Q: The target is an arsenate reductase (glutaredoxin) from Salinicola: MPTLTLYHNSRCSKSREALALLESRGVEVIERRYLNDPLSREELEGLALRLGDDADQILRREETEWQMRGIDEPTRAQIIDAIVEHPRLMQRPIADDGEYAVVGRPPQAVLQLI

The starting binder is a nanobody, numbered sequentially rather than by an antibody scheme: QVQLQESGGGLVQAGGSLRLSCAASGNISTISTTGWYRQAPGKEREFVAGIMGDRIYDADSVKGRFTISRDNAKNTVYLQMNSLKPEDTAVYYCAASESYDVDYYWGQGTQVTVSS

In silico complex, binder last:
């Protein structure tokens, strides 16, 4: 069974559900509490690459802190800049096996990595 | 916990004005950002305006007509709505976020109806 990193916020029900799904499958999960231990720009760039075609889903676009930037069609760099400034803008949960990553929305999507 | 209470909605003729209030109470010292949102029948909730520290931003659909402001002594954020149009008809919600690890706090909403 692979070891996965889960970018996790325990106050988010989808994040908790994704963790429970992985644990029920016997997956070893490393929890990254990204609000307490924010990702660096380099880490976010790597994560975006591992998300592939879904890289823009890394951003929670409905949040007021994002909306206030007034950017209609953001570049990847603008998305990452916003998350570095405001870690709460990072989407969760995200599962990551070091080669591929997936946004857990719905939470069951994290099972694609196992 | 933070509680938000909207007020100031009502019925107004097109071209008129209203001022909405979002009064915050409870454990408010951690609030960093407040926003106004609206939801018309059959539509998704949309961002209207936000305030974070001294920085404000209004959505394009209301720019030049709506003004967000804050009175720190009253823990209240205002939305001044001028030159109202029938398409501004919606339930208006305020939402506040903390600088820490919590979701938004939402008010219950206040109805704004703009007659043609």
């Amino acid at each position: 069974m692979p070891t996965l990193t889960l970018y996790h916020n325990s106050r988010c029900s989808k994040s908790r559900e994704a963790l429970a799904l992985l644990e029920s499958r016997g997956v070893e999960v490393i929890e990254r509490r990204y609000l307490n231990d924010p990702l660096s720009r380099e880490e976010l760039e790597g994560l975006a690459l591992r998300l592939g075609d879904d890289a823009d889903q890394i951003l929670r676009r409905e949040e007021t802190e994002w909306q206030m930037r007034g950017i209609d069609e953001p570049t990847r760099a603008q998305i990452i800049d916003a998350i570095v400034e405001h870690p709460r803008l990072m989407q969760r949960p995200i599962a990551d096996d070091g080669e591929y990553a997936v946004v857990g929305r719905p939470p069951q999507a994290v099972l694609q990595l196992i | 916990q933070v509680q938000l209470q909207e007020s100031g909605g009502g019925l107004v003729q097109a071209g008129g004005s209203l001022r909405l209030s979002c009064a915050a109470s409870g454990n408010i010292s951690t609030i960093s950002t407040t926003g106004w949102y609206r939801q018309a029948p059959g539509k998704e909730r949309e961002f209207v305006a936000g305030i974070m520290g001294d920085r404000i931003y209004d959505a394009d659909s209301v720019k030049g007509r709506f003004t967000i402001s804050r009175d720190n002594a009253k823990n209240t954020v205002y939305l001044q709505m001028n030159s109202l149009k029938p398409e501004d008809t919606a339930v208006y919600y305020c939402a506040a976020s903390e600088s820490y690890d919590v979701d938004y706090y939402w008010g219950q909403g206040t109805q704004v109806t703009v007659s043609s």

Where do they meet?

A: Around the target's helical Thr64, Glu65, Met68 and Arg88, and loop residues including Glu63 and Arg92. Structures and outcomes here are all computed, not measured. Mutations are always in the binder, and the partners they touch are the target's. The template is the best design so far.

Q: Take glycine 50 to isoleucine in CDR2 and tyrosine 104 to glutamate in CDR3. Gly50 grazes Thr64 and Met68; Tyr104 lies against Glu63 and hydrogen-bonds to Thr64 and Glu65. Would you expect these mutations to destabilise the complex?

A: Yes, it is likely greatly destabilised, with no reliable pose. Isoleucine may not fit where glycine sits, though either mutation could be responsible.

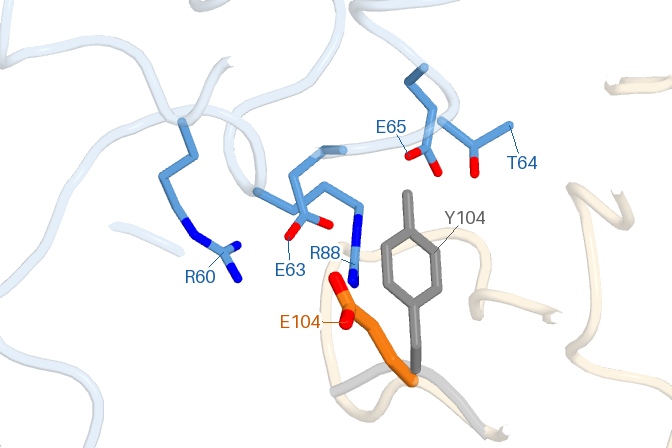
Tyrosine 104 to glutamate, overlaid on the template pose near Glu63, Thr64 and Glu65, with the old side chain gray, the new orange and the target's residues blue. Here and below, any dashes link polar atoms that lie close in one sampled model; the discussion ignores those that don't recur across predictions.

Q: Is a variant with isoleucine 51 to glutamate and serine 97 to aspartate predicted to bind better? Ile51 in CDR2 brushes Met68; Ser97 in CDR3 hydrogen-bonds to Glu65.

A: No, predicted far worse, without a dependable pose. Aspartate would face another acid, and Glu51 may disturb the nanobody's core.

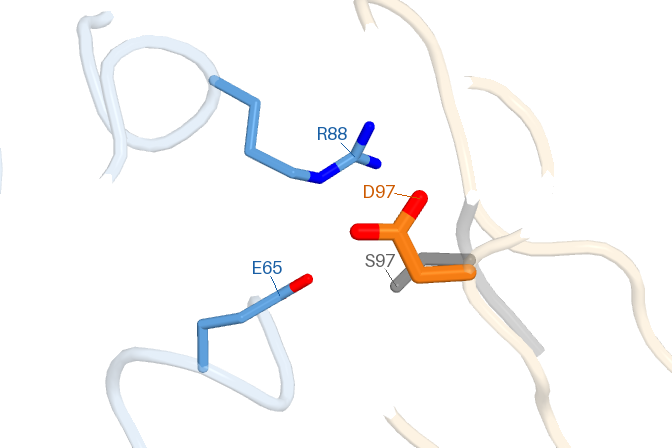
Serine 97 to aspartate, overlaid on the template pose near Glu65 and Arg88.

Q: Consider threonine 33 to alanine in CDR1, tyrosine 57 to arginine in CDR2, valine 102 to alanine in CDR3, and tyrosine 104 to glutamate. Thr33 touches Thr64 and bonds to Glu65, Tyr57 rests on Met68 and Gly70, and Val102's backbone bonds to Arg88. Is binding diminished?

A: No, it is predicted to be enhanced, and this becomes the template. Ala33 keeps Thr64 while the binder's Ser32 takes up Glu65. Arg57 adds a hydrogen bond to Gln67's backbone, Ala102 adds a backbone bond to Arg60, and Glu104 holds Thr64 despite nearby Glu63. Smaller side chains may allow closer seating. Glu104 is evidently tolerable, which casts suspicion on the earlier Ile50.

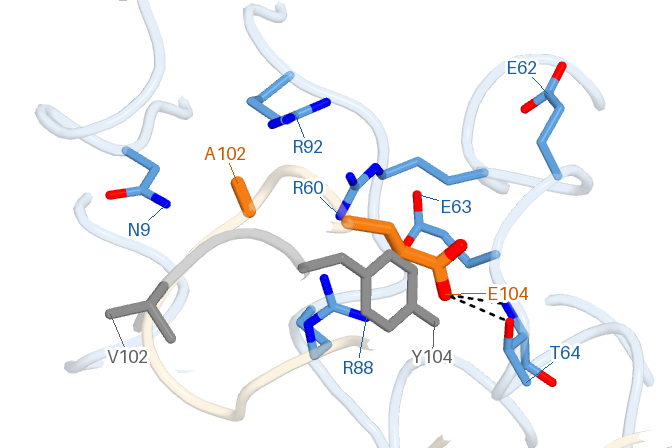
Tyrosine 104 to glutamate and valine 102 to alanine, near Arg60, Thr64 and Arg88.

Q: Would you expect threonine 30 to serine, arginine 55 to asparagine and glutamate 98 to valine to destabilise the complex? Thr30 in CDR1 has no lasting partner, Arg55 in CDR2 skims Met68, and Glu98 in CDR3 pairs with Arg11 and bonds to Arg88 through its backbone.

A: No, it is likely greatly stabilised, giving a new template. The new side chains hardly touch the target, but Ser97 regains its Glu65 bond and meets Arg88, and Ala33 reaches Glu65. The benefit may be indirect, through the way CDR3 settles.

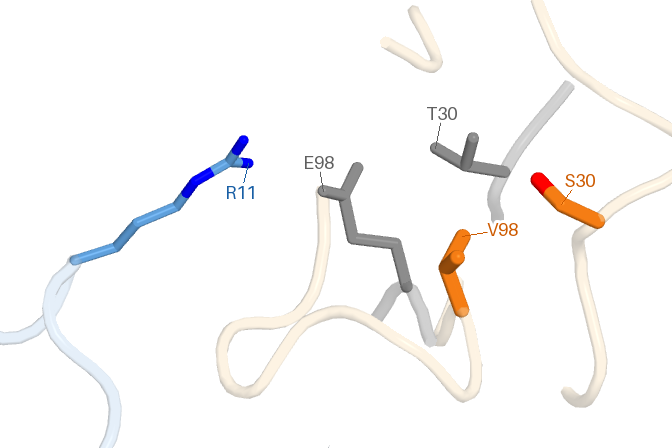
Glutamate 98 to valine and threonine 30 to serine, with Arg11.

Q: What about serine 32 to glycine, serine 97 to threonine, tyrosine 100 to histidine and alanine 102 to glutamine? Both serines bond to Glu65, Tyr100 in CDR3 grazes Leu35, and Ala102's backbone holds Arg60 and Arg88. Is this predicted to bind better?

A: No, predicted far worse. His100 contacts Leu35 and Arg88, but both serine bonds and the backbone bond to Arg60 vanish, probably costing more.

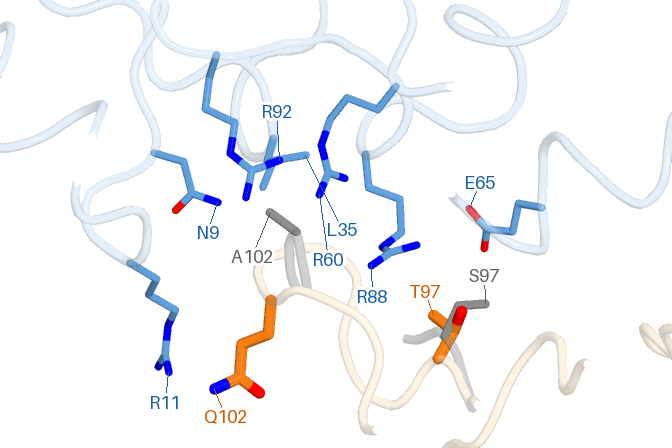
Alanine 102 to glutamine and serine 97 to threonine, near Arg60, Glu65 and Arg88.

Q: Is binding diminished by methionine 52 to leucine and aspartate 101 to glutamate? Met52 in CDR2 nestles against Glu65, Met68 and His86; Asp101 in CDR3 pairs with Arg11, and its backbone bonds to Arg88.

A: No, the prediction is enhanced binding, so both mutations enter the template. Leu52 keeps the same partners, while Glu101 keeps Arg88 but loses Arg11. The contacts don't explain the gain, though less flexible leucine may suit that patch.

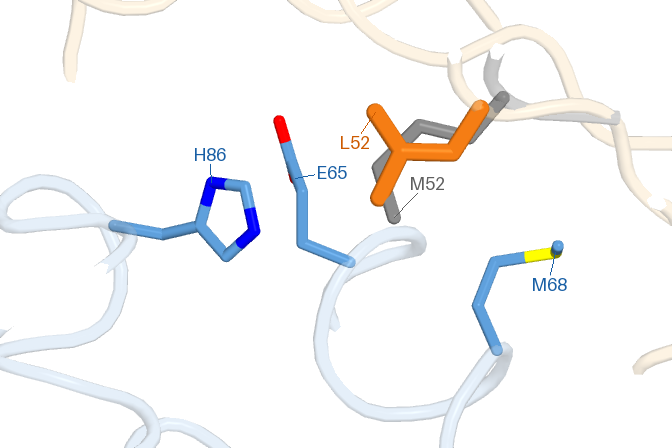
Methionine 52 to leucine, beside Glu65, Met68 and His86.

Q: In CDR3, take serine 97 to tryptophan, serine 99 to lysine, alanine 102 to valine and aspartate 103 to glutamate. Ser99 brushes Leu35 and Arg88; Asp103 forms salt bridges with Arg60 and Arg92. Would you expect destabilisation?

A: Yes, likely severe. The binder shifts, Trp97 lies against Glu65 and Met68, Val102 lacks alanine's backbone bonds, and Glu103 pairs with Arg88 instead. Added bulk probably pushes the loop out of place.

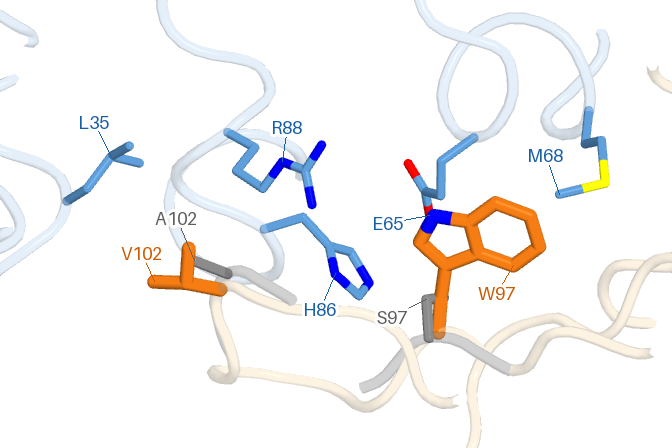
Alanine 102 to valine and serine 97 to tryptophan near Glu65 and Arg88, with the template overlaid on the variant's pose.

Q: Are alanine 102 to tryptophan and glutamate 104 to glycine predicted to make a better binder? Ala102 holds Arg60 and Arg88; Glu104 bonds to Thr64 and forms a salt bridge with Arg88.

A: No, predicted much worse. Trp102 keeps the backbone bonds and adds Asn9, Tyr34, Leu35 and Arg92, but Gly104 surrenders glutamate's bonds. Extra packing apparently cannot replace that anchor.

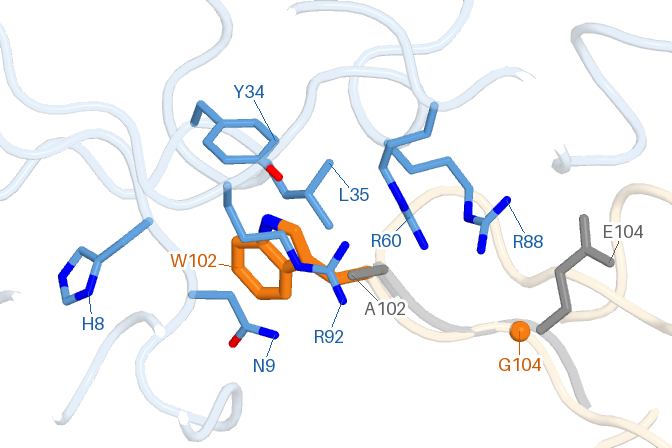
Alanine 102 to tryptophan and glutamate 104 to glycine, near Tyr34, Arg60 and Arg88.

Q: Is binding diminished with arginine 57 to aspartate, aspartate 58 to tyrosine, alanine 102 to proline and glutamate 104 to glutamine? Arg57 spans Met68, Arg69 and Gly70; neighbouring Asp58 has no steady partner.

A: Yes, it is predicted to be diminished. Asp57 reaches only Met68, Tyr58 finds no partner, and Pro102 preserves the backbone bonds. Gln104 keeps Thr64 and avoids repulsion from Glu63 and Glu65, but loses the Arg88 salt bridge, which may matter more.

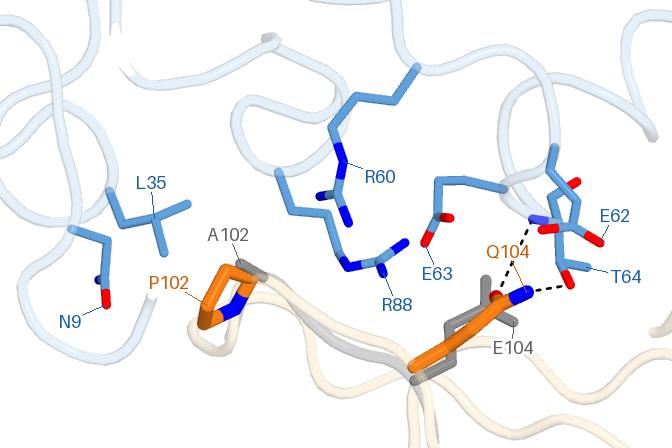
Alanine 102 to proline and glutamate 104 to glutamine, near Arg60, Thr64 and Arg88.

Q: Would you expect serine 32 to isoleucine, isoleucine 56 to threonine, serine 97 to glycine and glutamate 104 to glutamine to destabilise the complex? Ile56 in CDR2 only skims Met68; the serines hold Glu65.

A: Yes, it is likely destabilised. Thr56 changes little, but both hydroxyl bonds to Glu65 and the Arg88 salt bridge disappear. New framework contacts with Glu62 seem insufficient compensation.

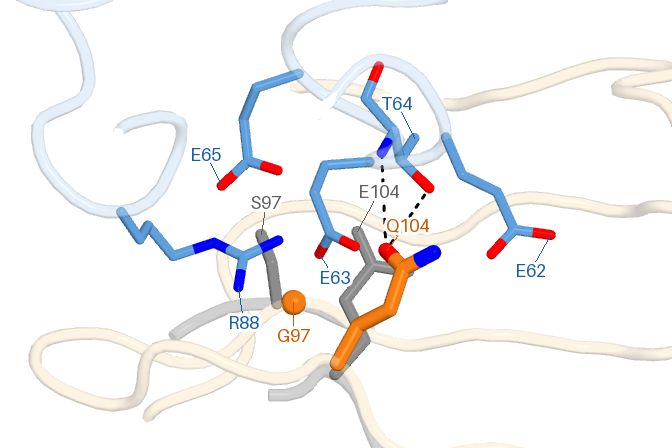
Glutamate 104 to glutamine and serine 97 to glycine, near Thr64, Glu65 and Arg88.

Q: Is the variant with glycine 35 to arginine and tyrosine 100 to threonine predicted to be better? Gly35 in CDR1 just reaches Thr64, and Tyr100 grazes Leu35.

A: No, predicted far worse. Thr100 meets Pro87 and Arg35 bonds to Thr64, but the binder's Ala33 and Tyr37 lose their hold on Thr64. Arginine probably crowds a snug spot.

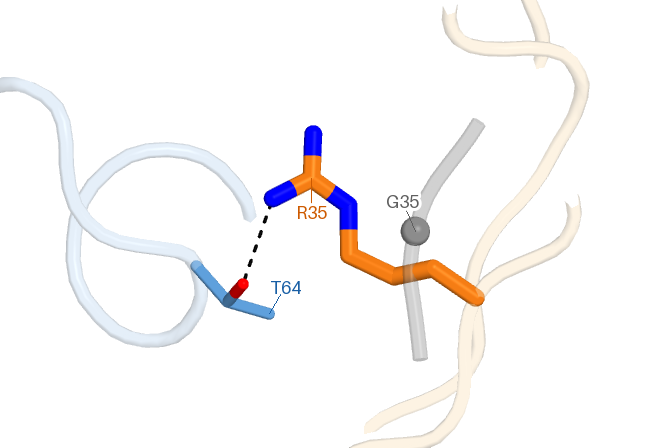
Glycine 35 to arginine, beside Thr64.

Q: Is binding diminished by glycine 50 to glutamine, valine 98 to isoleucine, serine 99 to lysine and tyrosine 100 to leucine? Gly50 lightly touches Met68, and the others Leu35 or Arg88.

A: Yes, sharply in the prediction, and no credible pose emerges. A side chain at 50 is again suspect.

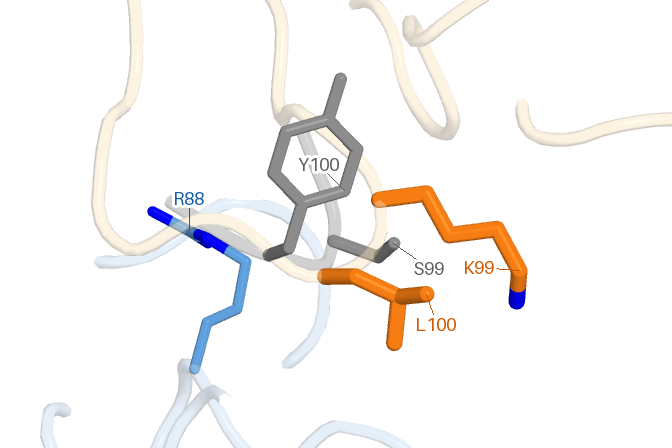
Tyrosine 100 to leucine and serine 99 to lysine, overlaid on the template pose near Arg88.

Q: Would you expect destabilisation from serine 32 to isoleucine, alanine 33 to valine, serine 99 to arginine and glutamate 104 to glutamine? Ala33 sits against Thr64 and Glu65.

A: Yes, that is likely. Val33 keeps both partners, but Ile32 and Arg99 have none, and Gln104 offers Arg88 only a neutral hydrogen bond. Weaker polar anchoring is a plausible cause.

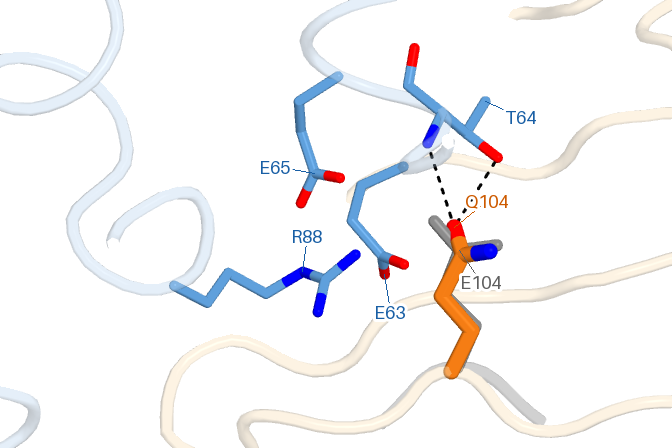
Glutamate 104 to glutamine, near Glu63, Thr64, Glu65 and Arg88.

Q: Are glycine 50 to aspartate, asparagine 55 to glutamate and glutamate 101 to valine predicted to improve binding? The first two brush Met68; Glu101's backbone bonds to Arg88.

A: No, predicted far worse, with the pose uncertain. Aspartate at 50 could bury a charge as well as add bulk.

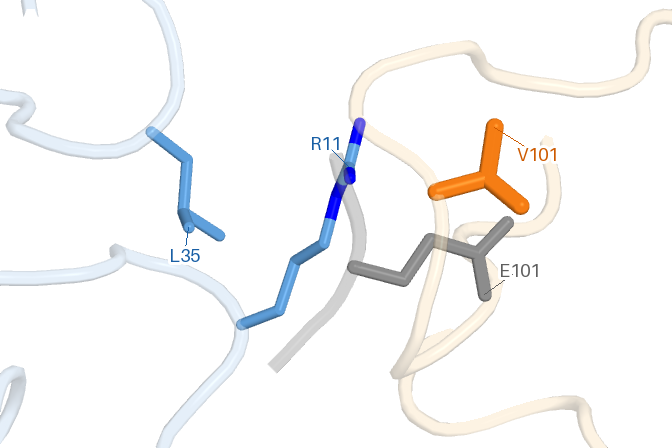
Glutamate 101 to valine, near Arg11 and Leu35.

Q: Is binding diminished with alanine 33 to leucine, glycine 35 to glutamine, leucine 52 to valine and serine 97 to threonine? All four sit by Thr64 or Glu65.

A: Yes, predicted binding falls steeply, and no convincing pose remains. Three side chains grow beside the target's helix, so crowding is plausible.

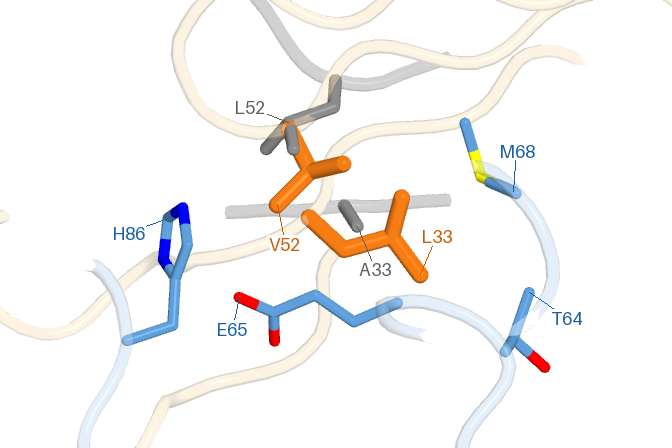
Leucine 52 to valine and alanine 33 to leucine, near Thr64, Glu65 and Met68.

Q: Would you expect glycine 50 to methionine, isoleucine 56 to serine and serine 99 to phenylalanine to destabilise the complex? Gly50 and Ile56 skim Met68, and Ser99 skims Leu35 and Arg88.

A: Yes, likely greatly, with no trustworthy pose. Even flexible methionine may find no room at 50.

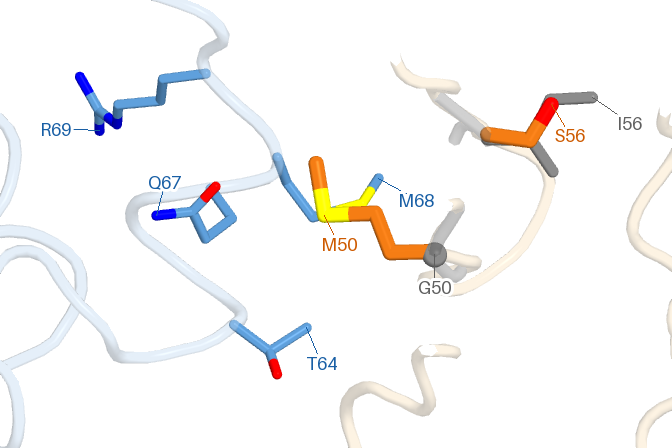
Glycine 50 to methionine and isoleucine 56 to serine, overlaid on the template pose near Thr64 and Met68.

Q: Is a variant with serine 32 to threonine, glycine 35 to leucine, serine 99 to aspartate and tyrosine 100 to tryptophan predicted to bind better? Of these, only Ser32 makes a firm contact, with Glu65.

A: No, predicted much worse, and it cannot be placed reliably. Leu35 in the binder may obstruct the target's Thr64.

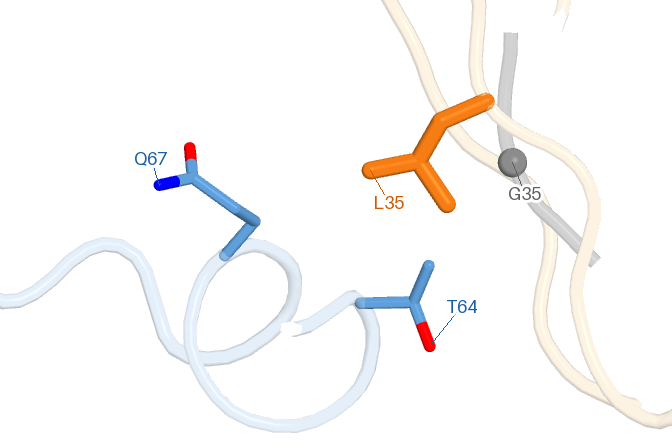
Glycine 35 to leucine, beside Thr64 and Gln67.

Q: Is binding diminished by serine 32 to isoleucine, serine 97 to alanine, serine 99 to threonine and glutamate 101 to aspartate? Ser32 and Ser97 hold Glu65, while Ser99 and Glu101 lie by Arg88.

A: Yes, it is predicted to be greatly diminished. Asp101 turns to Asn9, Leu35 and Arg11, and Thr99 has no partner. Both Glu65 bonds and Glu104's salt bridge go, probably outweighing those additions.

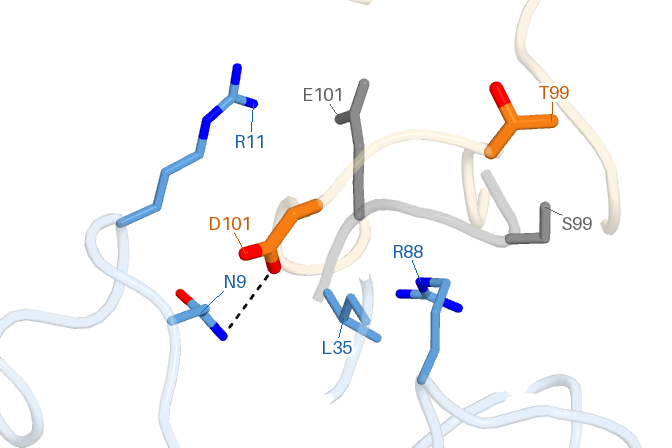
Glutamate 101 to aspartate and serine 99 to threonine, near Asn9, Arg11 and Arg88.

Q: Would you expect alanine 33 to serine, glycine 50 to proline, alanine 102 to asparagine and aspartate 103 to threonine to destabilise the complex? The first two face the target's helix; the others hold Arg60, Arg88 and Arg92 between them.

A: Yes, likely severely, leaving no dependable pose. Proline could distort the strand, and threonine cannot form salt bridges.

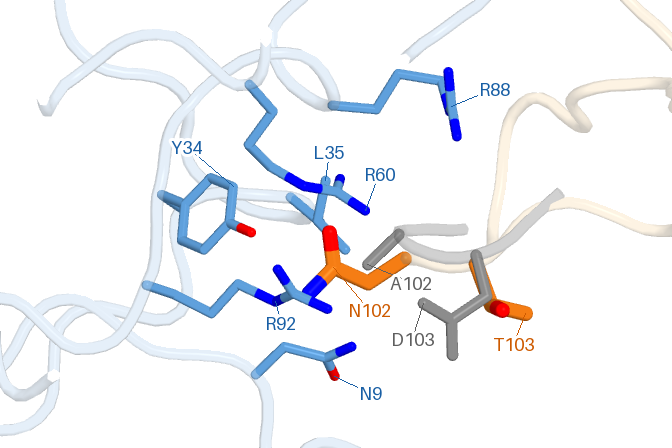
Alanine 102 to asparagine and aspartate 103 to threonine, overlaid on the template pose near Arg60 and Arg92.

Q: Which design comes out best?

A: The template completed by Leu52 and Glu101, confidently modelled and predicted to bind far better than the start: QVQLQESGGGLVQAGGSLRLSCAASGNISSISATGWYRQAPGKEREFVAGILGDNIRDADSVKGRFTISRDNAKNTVYLQMNSLKPEDTAVYYCAASVSYEADEYWGQGTQVTVSS

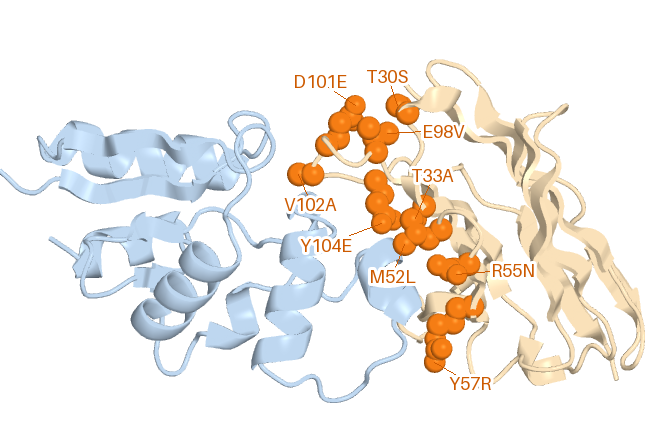
The whole final complex, target pale blue and binder pale orange, with side chains that differ from the start as orange spheres.

Q: What does this target want from a binder?

A: The predictions favor a close fit against its helix: binder hydroxyls at Ser32 and Ser97 for Glu65, small Ala33 and framework Tyr37 for Thr64, and Leu52 and long Arg57 around Met68. For the target's Arg60, Arg88 and Arg92, they favor the backbone of residues 101 and 102 plus the acids Asp103 and Glu104, the latter also holding Thr64.

They disfavor replacing Gly35 or Gly50, changing either anchoring serine, or giving up those salt bridges for extra packing. Since mutations always come in groups, each individual preference remains an inference.